The target was a peptidylprolyl isomerase from Aspergillus, possibly a single domain of it.

Target sequence: MGLERKVLSSGNGVDFPTSQDKVTVRYTLGLYDSSKADNNFMGDVIMASYGPPQTIPLEPGSNIRGFLEGVPQMSLGEHAILTFTPDMGLGEQGVYRRDGPLVTMNIPAHTNYVLDIELLAINDKKA

Starting nanobody, numbered sequentially like the target: QVKLEESGGGLVQAGGSLRLSCAASGRTDLIDAMGWFRQTPGKERELVAAIYWNIPKTHYADSVKGRFTISRDNAKSTVYLQMNSLKPEDTAVYYCAALLHLSLRLYWGPGTQVTVSS

In silico complex, binder last:
Amino acid sequence: MGLERKVLSSGNGVDFPTSQDKVTVRYTLGLYDSSKADNNFMGDVIMASYGPPQTIPLEPGSNIRGFLEGVPQMSLGEHAILTFTPDMGLGEQGVYRRDGPLVTMNIPAHTNYVLDIELLAINDKKA
Amino acid sequence: QVKLEESGGGLVQAGGSLRLSCAASGRTDLIDAMGWFRQTPGKERELVAAIYWNIPKTHYADSVKGRFTISRDNAKSTVYLQMNSLKPEDTAVYYCAALLHLSLRLYWGPGTQVTVSS
Repeated sequence: MGLERKVLSSGNGVDFPTSQDKVTVRYTLGLYDSSKADNNFMGDVIMASYGPPQTIPLEPGSNIRGFLEGVPQMSLGEHAILTFTPDMGLGEQGVYRRDGPLVTMNIPAHTNYVLDIELLAINDKKA
Repeated sequence: QVKLEESGGGLVQAGGSLRLSCAASGRTDLIDAMGWFRQTPGKERELVAAIYWNIPKTHYADSVKGRFTISRDNAKSTVYLQMNSLKPEDTAVYYCAALLHLSLRLYWGPGTQVTVSS
């Protein structure tokens, strides 16, 4: 399993989401860049929640595996960096898209993902 | 896991206007952005305009800036493209596209033909 979790700020240590839950998160997803150690190895940003938090379900098949397998390891209120291999994203071949919110997603082959994520709620239970 | 349905295409004279609509159904609670692409035969689809779903931010291709306006109605899960001052080079199939949070792939509508005659 190619998922690594680095806790930036602890959650409550008792409330963990399951695959039956929806979670409210603030996040930034980028490409792994080994030269960015001072930014938790986050290189180019490919997607983010942008301001307001987003409520996202955890049911299998609903999303990329890095999110679906990583978030259940976080407790309510936790802020973490999830780093995961391409098979837990869109696969080894990558994705090329051009500029703009629908076209700035240029994901080279064999590139790891870095997900900076804050778990703000599990269903209706807020941090 | 969204389904997109475009409407509003057709034939218009150069200098005229059209308004495209695209309604989303399914997992519309996860929409990150929606937008419009267009394609002429033998070419790649190109981005025309995009709008973020949860912040007041838009993007336009240089070729349409000042002439086209993208807007949204979140309650109806619908995006619009107002196309003014149309030119023959705007003739294309126009496709609605949606990006869902953390899905990392685009969902596409079936497309609608826009034909601008001189």

Nothing was measured in a lab: every structure and every effect below is a computational prediction.

## Mutant 1: CDR2 and CDR3

Y52M, H101F, L104F and L106Q together were predicted to weaken binding greatly, so the starting nanobody remained the working design. Binder His101 had hydrogen bonded to target Tyr27 and Gln54, while binder Leu104 lay among target Leu29, Met47, Ile64, Leu90 and Tyr113. Phenylalanine cannot make those bonds and might crowd the leucine's site, but the mutant could not be placed reliably, leaving the cause open.

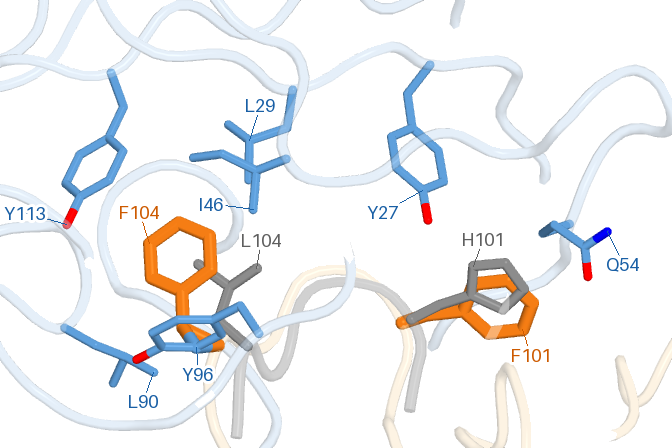
L104F and H101F near target Tyr27, Leu29, Gln54 and Leu90, with old side chains in gray, new ones in orange and target residues in blue. These views use one predicted model apiece and draw its polar contacts as dashes; the text goes by what most predictions agree on, which may be fewer bonds.

## Mutant 2: position 30

N30 replaced leucine in CDR1, and this mutation, L30N, outperformed the starting nanobody in silico and was carried forward. Binder Leu30 had rested against target Ile56 and Pro57, whereas Asn30 only grazed that strand. Elsewhere, binder Asp29 and Asp32 gained salt bridges to target Lys22 and Arg97, respectively, and binder Tyr52 reached target Gly100. The benefit may therefore have come from the loops settling differently.

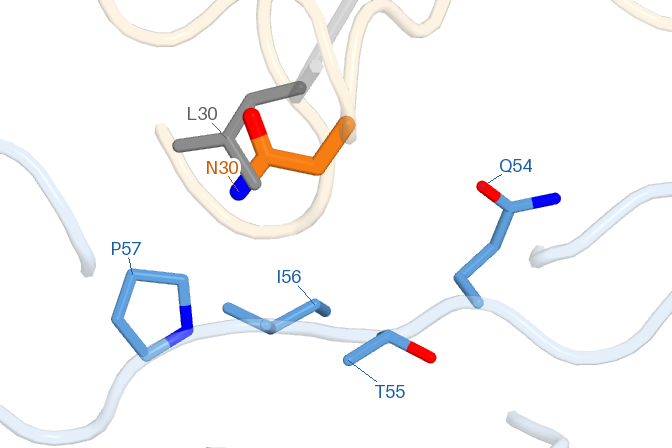
L30N beside target Gln54, Thr55, Ile56 and Pro57.

## Mutant 3: positions 102 and 105

The CDR3 pair L102Y and R105V was computed to be highly unfavorable and was dropped. Binder Leu102 had occupied a hydrophobic pocket formed by target Tyr27, Leu29, Ile56 and Phe67, with its backbone bonded to target Asn63 and Ile64. Binder Arg105 had only brushed target Val95. A rigid, hydroxyl-bearing ring may suit that pocket poorly, although there was no dependable structure to confirm this and neither mutation was tried alone.

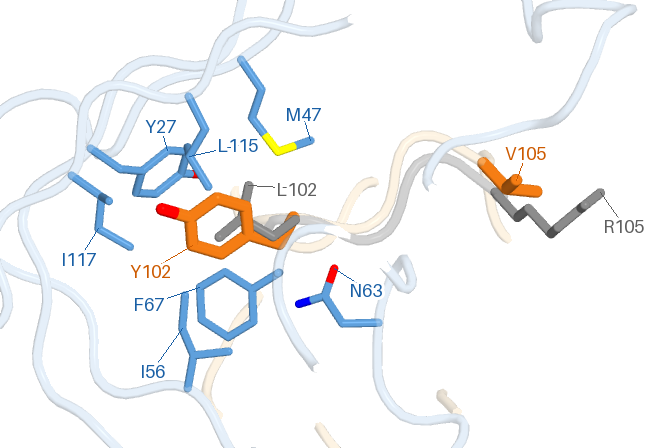
L102Y and R105V with target Tyr27, Ile56, Phe67 and Leu115.

## Mutant 4: CDR1 and CDR3

Combining D29Y, D32W, H101L and L102S gave a mutant that badly underperformed the working design in silico. It removed the binder aspartates that paired with target Lys22 and Arg97, along with the histidine that bonded to target Tyr27 and Gln54. It also exchanged the pocket-filling leucine for a small, polar serine. Any of these losses could have mattered, and no trustworthy binding mode emerged.

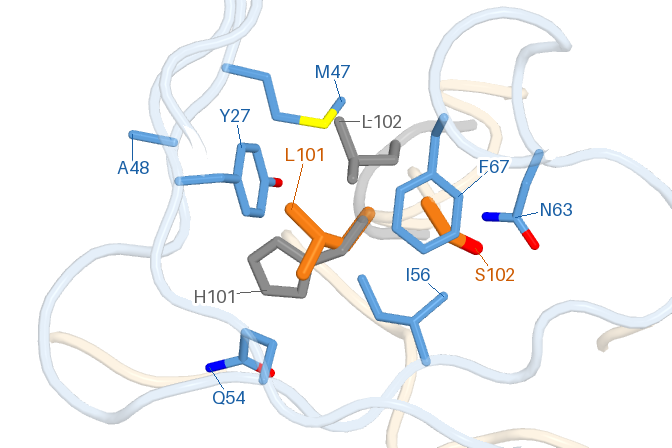
H101L and L102S, laid onto the earlier design's pose, near target Tyr27, Gln54, Ile56 and Phe67.

## Mutant 5: all three loops

R27W, N30H, Y52Q and R105S left predicted binding about the same and were not kept. Binder Trp27 lay against target Pro57 and Glu59, and binder His30 against target Ile56 and Pro57. Binder Gln52 still touched target Tyr50 but lacked the tyrosine's hydrogen bonds to target Arg97 and Gly100, while binder Ser105 made no lasting contact. Binder His101 traded its bond to target Gln54 for one to the backbone of target Ala48. Gains and losses may have cancelled.

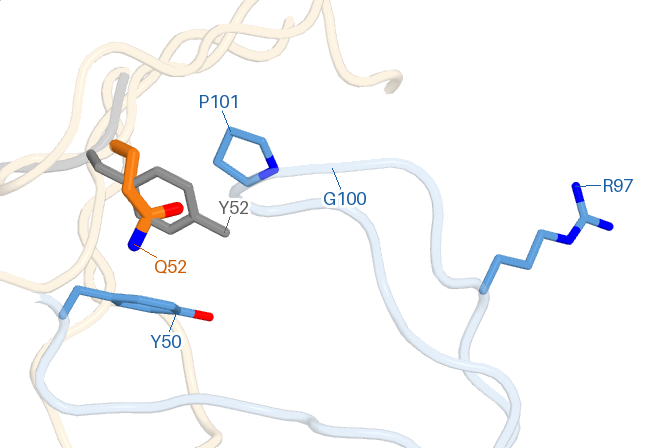
Y52Q with target Tyr50, Arg97, Gly100 and Pro101.

## Mutant 6: positions 58, 97, 101 and 104

Binding was predicted to weaken sharply with T58V, A97Y, H101L and L104D, and the mutant was set aside. Binder Thr58 and Ala97 had been marginal to the interface. H101L again removed the histidine's hydrogen-bonding ring, and L104D put a charge where leucine had met target Leu29, Met47, Ile64 and Leu90. Burying a carboxylate among such residues is usually costly, but without a credible modelled complex this remained an inference.

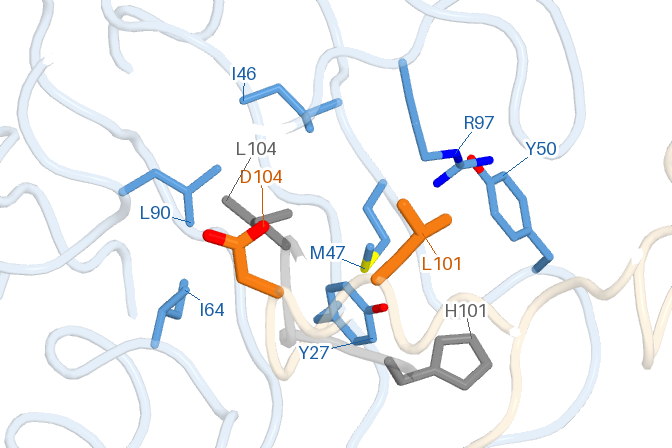
H101L and L104D, superposed on the earlier design's pose, with target Tyr27, Met47, Ile64 and Leu90.

## Mutant 7: position 52

On its own, Y52F was computed to be neutral, and tyrosine was retained. The phenylalanine in CDR2 still lay against target Tyr50, Gly100 and Pro101, but lost the hydrogen bonds to target Arg97 and the Gly100 backbone. The salt bridge from binder Asp29 to target Lys22 also disappeared. These polar links therefore seemed to contribute little, as is common where water can take their place.

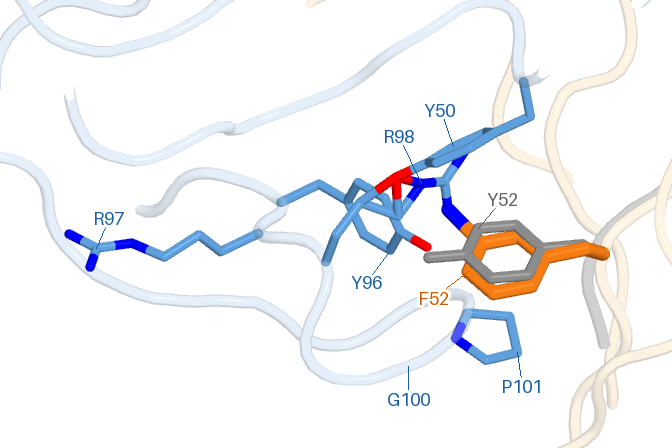
Y52F among target Tyr50, Arg97, Gly100 and Pro101.

## Mutant 8: positions 32, 54, 102 and 103

D32Y, N54R, L102M and S103I were predicted to strengthen binding, and this mutant became the working design. Binder Tyr32 gave up the aspartate's salt bridge to target Arg97 and settled against target Met47 and Tyr50. Binder Arg54 kept the contact with target Pro52 and added hydrogen bonds to target Gln54 and the Pro53 backbone.

In the pocket, binder Met102 met target Tyr27, Leu29, Ile64, Phe67 and Leu115, suggesting that a flexible, unbranched chain fitted well. Binder Ile103 lost the serine's hydrogen bonds to target Ser62. The improvement belonged to the set, since none of these mutations was isolated.

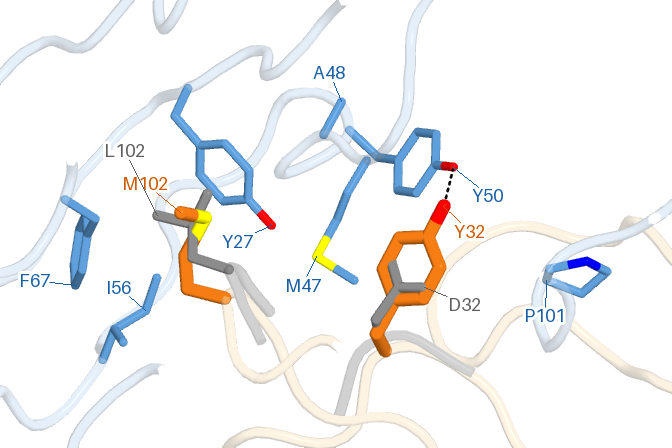
L102M and D32Y with target Tyr27, Met47, Tyr50 and Phe67.

## Mutant 9: positions 35, 52, 100 and 104

The mutant carrying G35Y, Y52V, L100Y and L104Y underperformed by a wide margin in silico and was discarded. Binder Tyr35 and Tyr100 scarcely reached the target despite their size. Binder Val52 touched target Leu102 instead of Tyr50 and Pro101. Binder Tyr104 kept target Ile46 and Leu90 and gained Val95, but lost Met47, Ile64 and a backbone bond to Asn63. Its ring may have been too large to sit where leucine had.

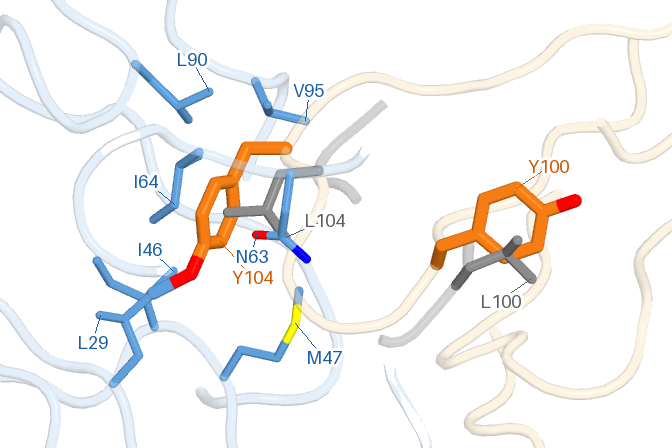
L104Y and L100Y near target Ile46, Met47, Ile64 and Leu90.

## Mutant 10: position 29

D29S made no appreciable difference to predicted binding and was not adopted. Binder Asp29 had bonded through its backbone to target Gln54, which serine only skimmed. Binder Asn30 gained a hydrogen bond to the backbone of target Thr55, while binder Arg54 lost its bonds to target Pro53 and Gln54. This polar network appeared able to rearrange at little cost.

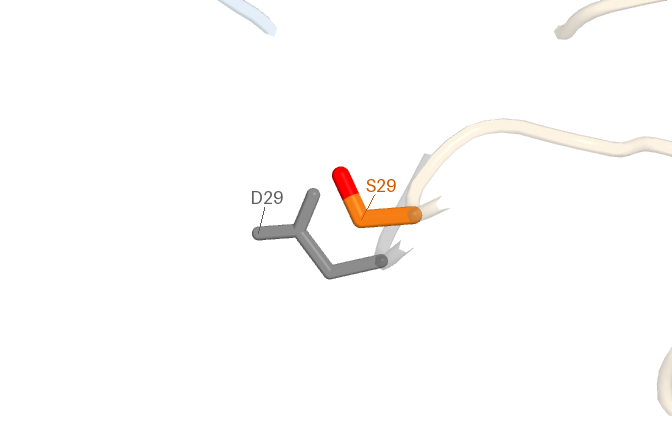
D29S, with no target residue near enough to be drawn.

## Mutant 11: positions 52 and 102

Y52W with M102W was computed to be strongly unfavorable, leaving the working design unchanged. Binder Trp52 preserved the contacts with target Tyr50 and Pro101. Binder Trp102 still reached target Tyr27, Phe67 and Leu115, but lost Leu29, Ile64 and a backbone bond to Ser62. Its binder neighbors His101 and Leu104 also parted from target Ile56 and Ile64, respectively. The bulky indole may have pushed CDR3 out of its close fit.

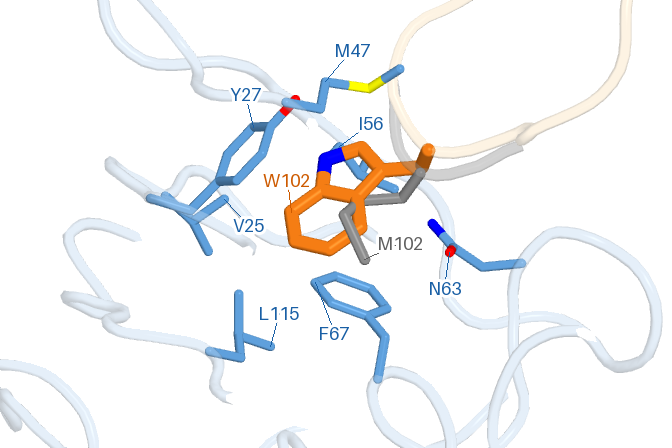
M102W with target Tyr27, Ile56, Asn63, Phe67 and Leu115.

## Mutant 12: positions 101 and 106

H101F and L106E were predicted to weaken binding severely and were not carried forward. The nanobody shifted on the target, with binder Phe101 leaving the histidine's site at target Tyr27 and Gln54 for target Leu29, Ile46, Met47, Ile64 and Leu90. Binder Glu106 kept the contact with target Leu102 and gained a salt bridge to target Arg97, but binder Tyr32 lost target Tyr50. The nonpolar ring may have preferred the patch that binder Leu104 had occupied, at the expense of the overall fit.

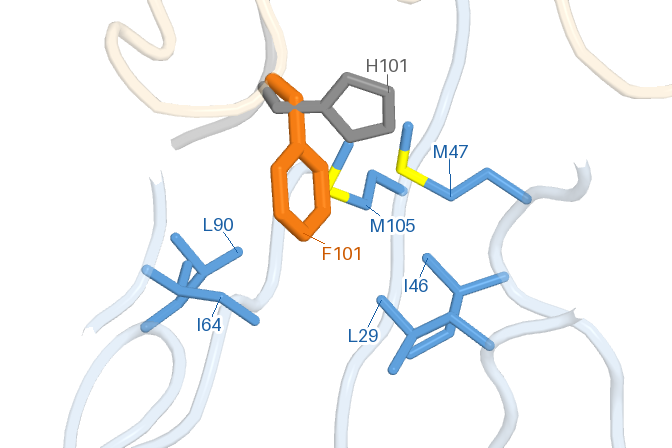
H101F, with the old binder laid onto the new pose, near target Leu29, Met47, Ile64 and Leu90.

## Mutant 13: positions 52 and 59

In silico, Y52W plus H59Y performed on a par with the working design, which was retained. Binder Trp52 kept target Pro101 but lost Tyr50, and binder Tyr59 met target Pro101 where histidine had touched Asp99 and Gly100. CDR2 thus seemed to tolerate different aromatic rings. This also pointed toward M102W as the likelier problem in mutant 11, without proving it.

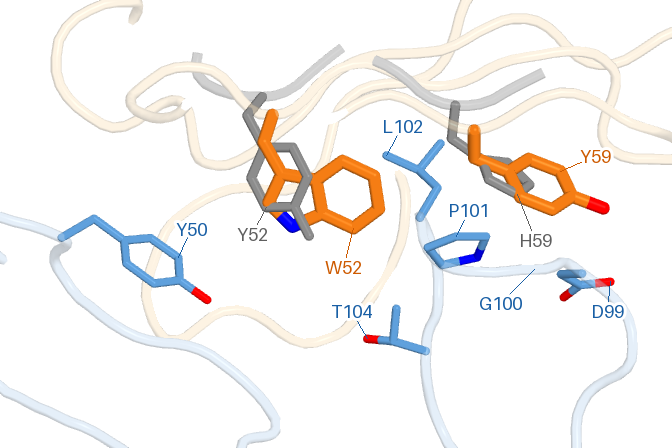
Y52W and H59Y beside target Tyr50, Asp99, Gly100 and Pro101.

## Mutant 14: positions 32 and 54

The computed effect of Y32F and R54Y was negligible, and neither was kept. Binder Phe32 held on to target Met47 and Tyr50 and added Pro101, suggesting that the ring mattered more than the hydroxyl. Binder Tyr54 leaned on target Pro52 and Gln54 without the arginine's hydrogen bonds. Either those bonds were dispensable or the new packing made up for them.

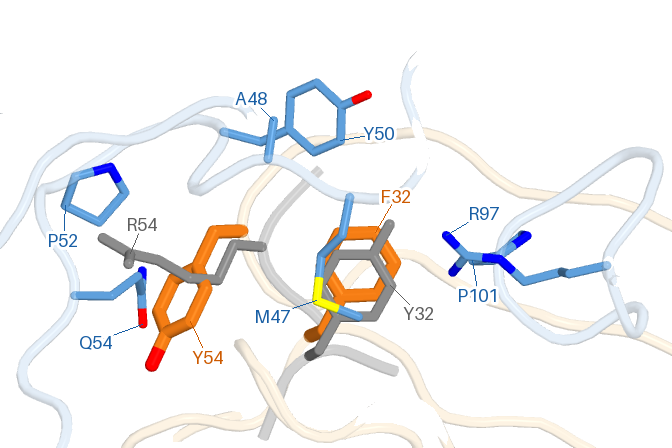
Y32F and R54Y with target Met47, Tyr50, Pro52 and Gln54.

## Mutant 15: positions 30 and 32

N30L and Y32W were computed to be favorable, and both entered the working design. Binder Leu30 gave up the asparagine's hydrogen bond to target Gln54 and returned to target Ile56 and Pro57. Binder Trp32 stayed against target Met47 and Tyr50 and added a hydrogen bond to the backbone of target Ala48. An indole plausibly suited this site by offering both a broad nonpolar face and an NH donor. Because the pair reversed the favorable mutation in mutant 2, either the preference at position 30 depended on its neighbors or tryptophan outweighed a cost there.

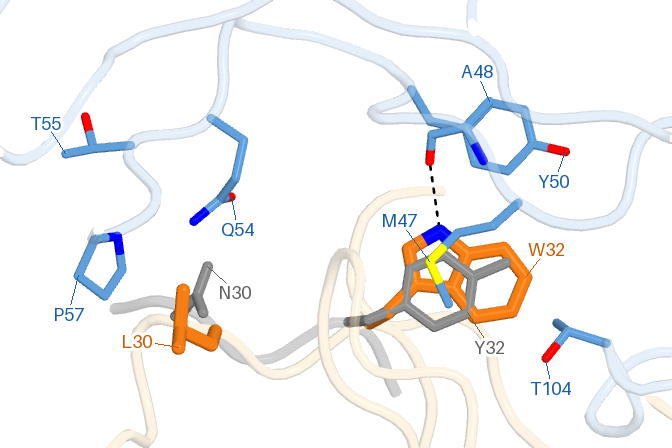
Y32W and N30L near target Met47, Ala48, Tyr50 and Pro57.

## Mutant 16: positions 29 and 105

With D29S and R105S, the nanobody underperformed the working design in silico, so both were dropped. Binder Ser29 kept the backbone bond to target Gln54, and binder Ser105 grazed target Leu90 where arginine had lacked a stable partner. Binder Gln1 gained a bond to the backbone of target Ser62, while binder Leu47 lost target Leu102. These small changes did not clearly explain the decline.

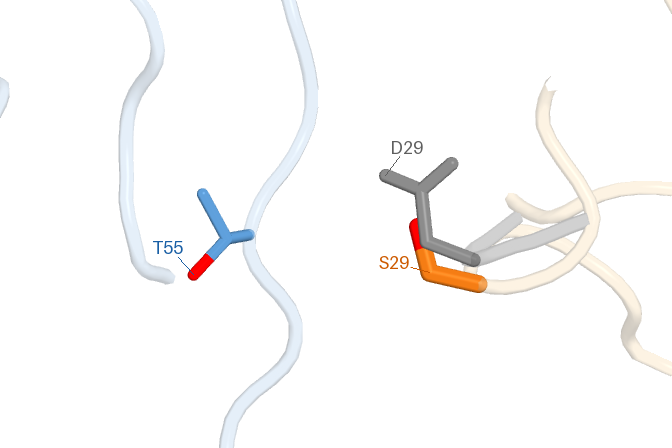
D29S beside target Thr55.

## The final design and what the predictions favored

The best design overall was mutant 15: QVKLEESGGGLVQAGGSLRLSCAASGRTDLIWAMGWFRQTPGKERELVAAIYWRIPKTHYADSVKGRFTISRDNAKSTVYLQMNSLKPEDTAVYYCAALLHMILRLYWGPGTQVTVSS

It differed from the starting nanobody by D32W, N54R, L102M and S103I, far outperformed it in silico and had a confidently modelled interface.

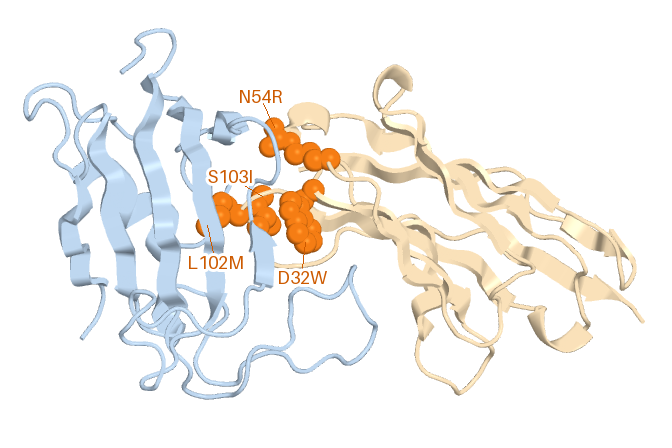
The whole final complex, with the target in pale blue, the binder in pale orange and side chains that differ from the start as orange spheres.

The predictions favored a closely fitting CDR3. Binder His101 supplied a polar ring that bonded to target Tyr27 and Gln54. Binder position 102 suited a medium-sized hydrophobic chain, methionine or leucine, against target Tyr27 and Phe67, and binder Leu104 covered target Leu29, Met47, Ile64 and Leu90.

Around this core, they favored an aromatic residue at binder position 32 against target Met47 and Tyr50, with tryptophan in the best design. Binder Leu30 covered target Ile56 and Pro57, binder Arg54 bonded along the target loop around Pro52, and binder Ala33, Phe37, Leu47 and Ala50 cradled target Leu102. Binder position 52 accepted several side chains, and the salt bridges to target Lys22 and Arg97 appeared expendable.

The predictions argued against phenylalanine or leucine at binder position 101, large rings or serine at 102, and rings or aspartate at 104. Each was tried only alongside other mutations, but every mutant containing one was predicted to bind far more weakly.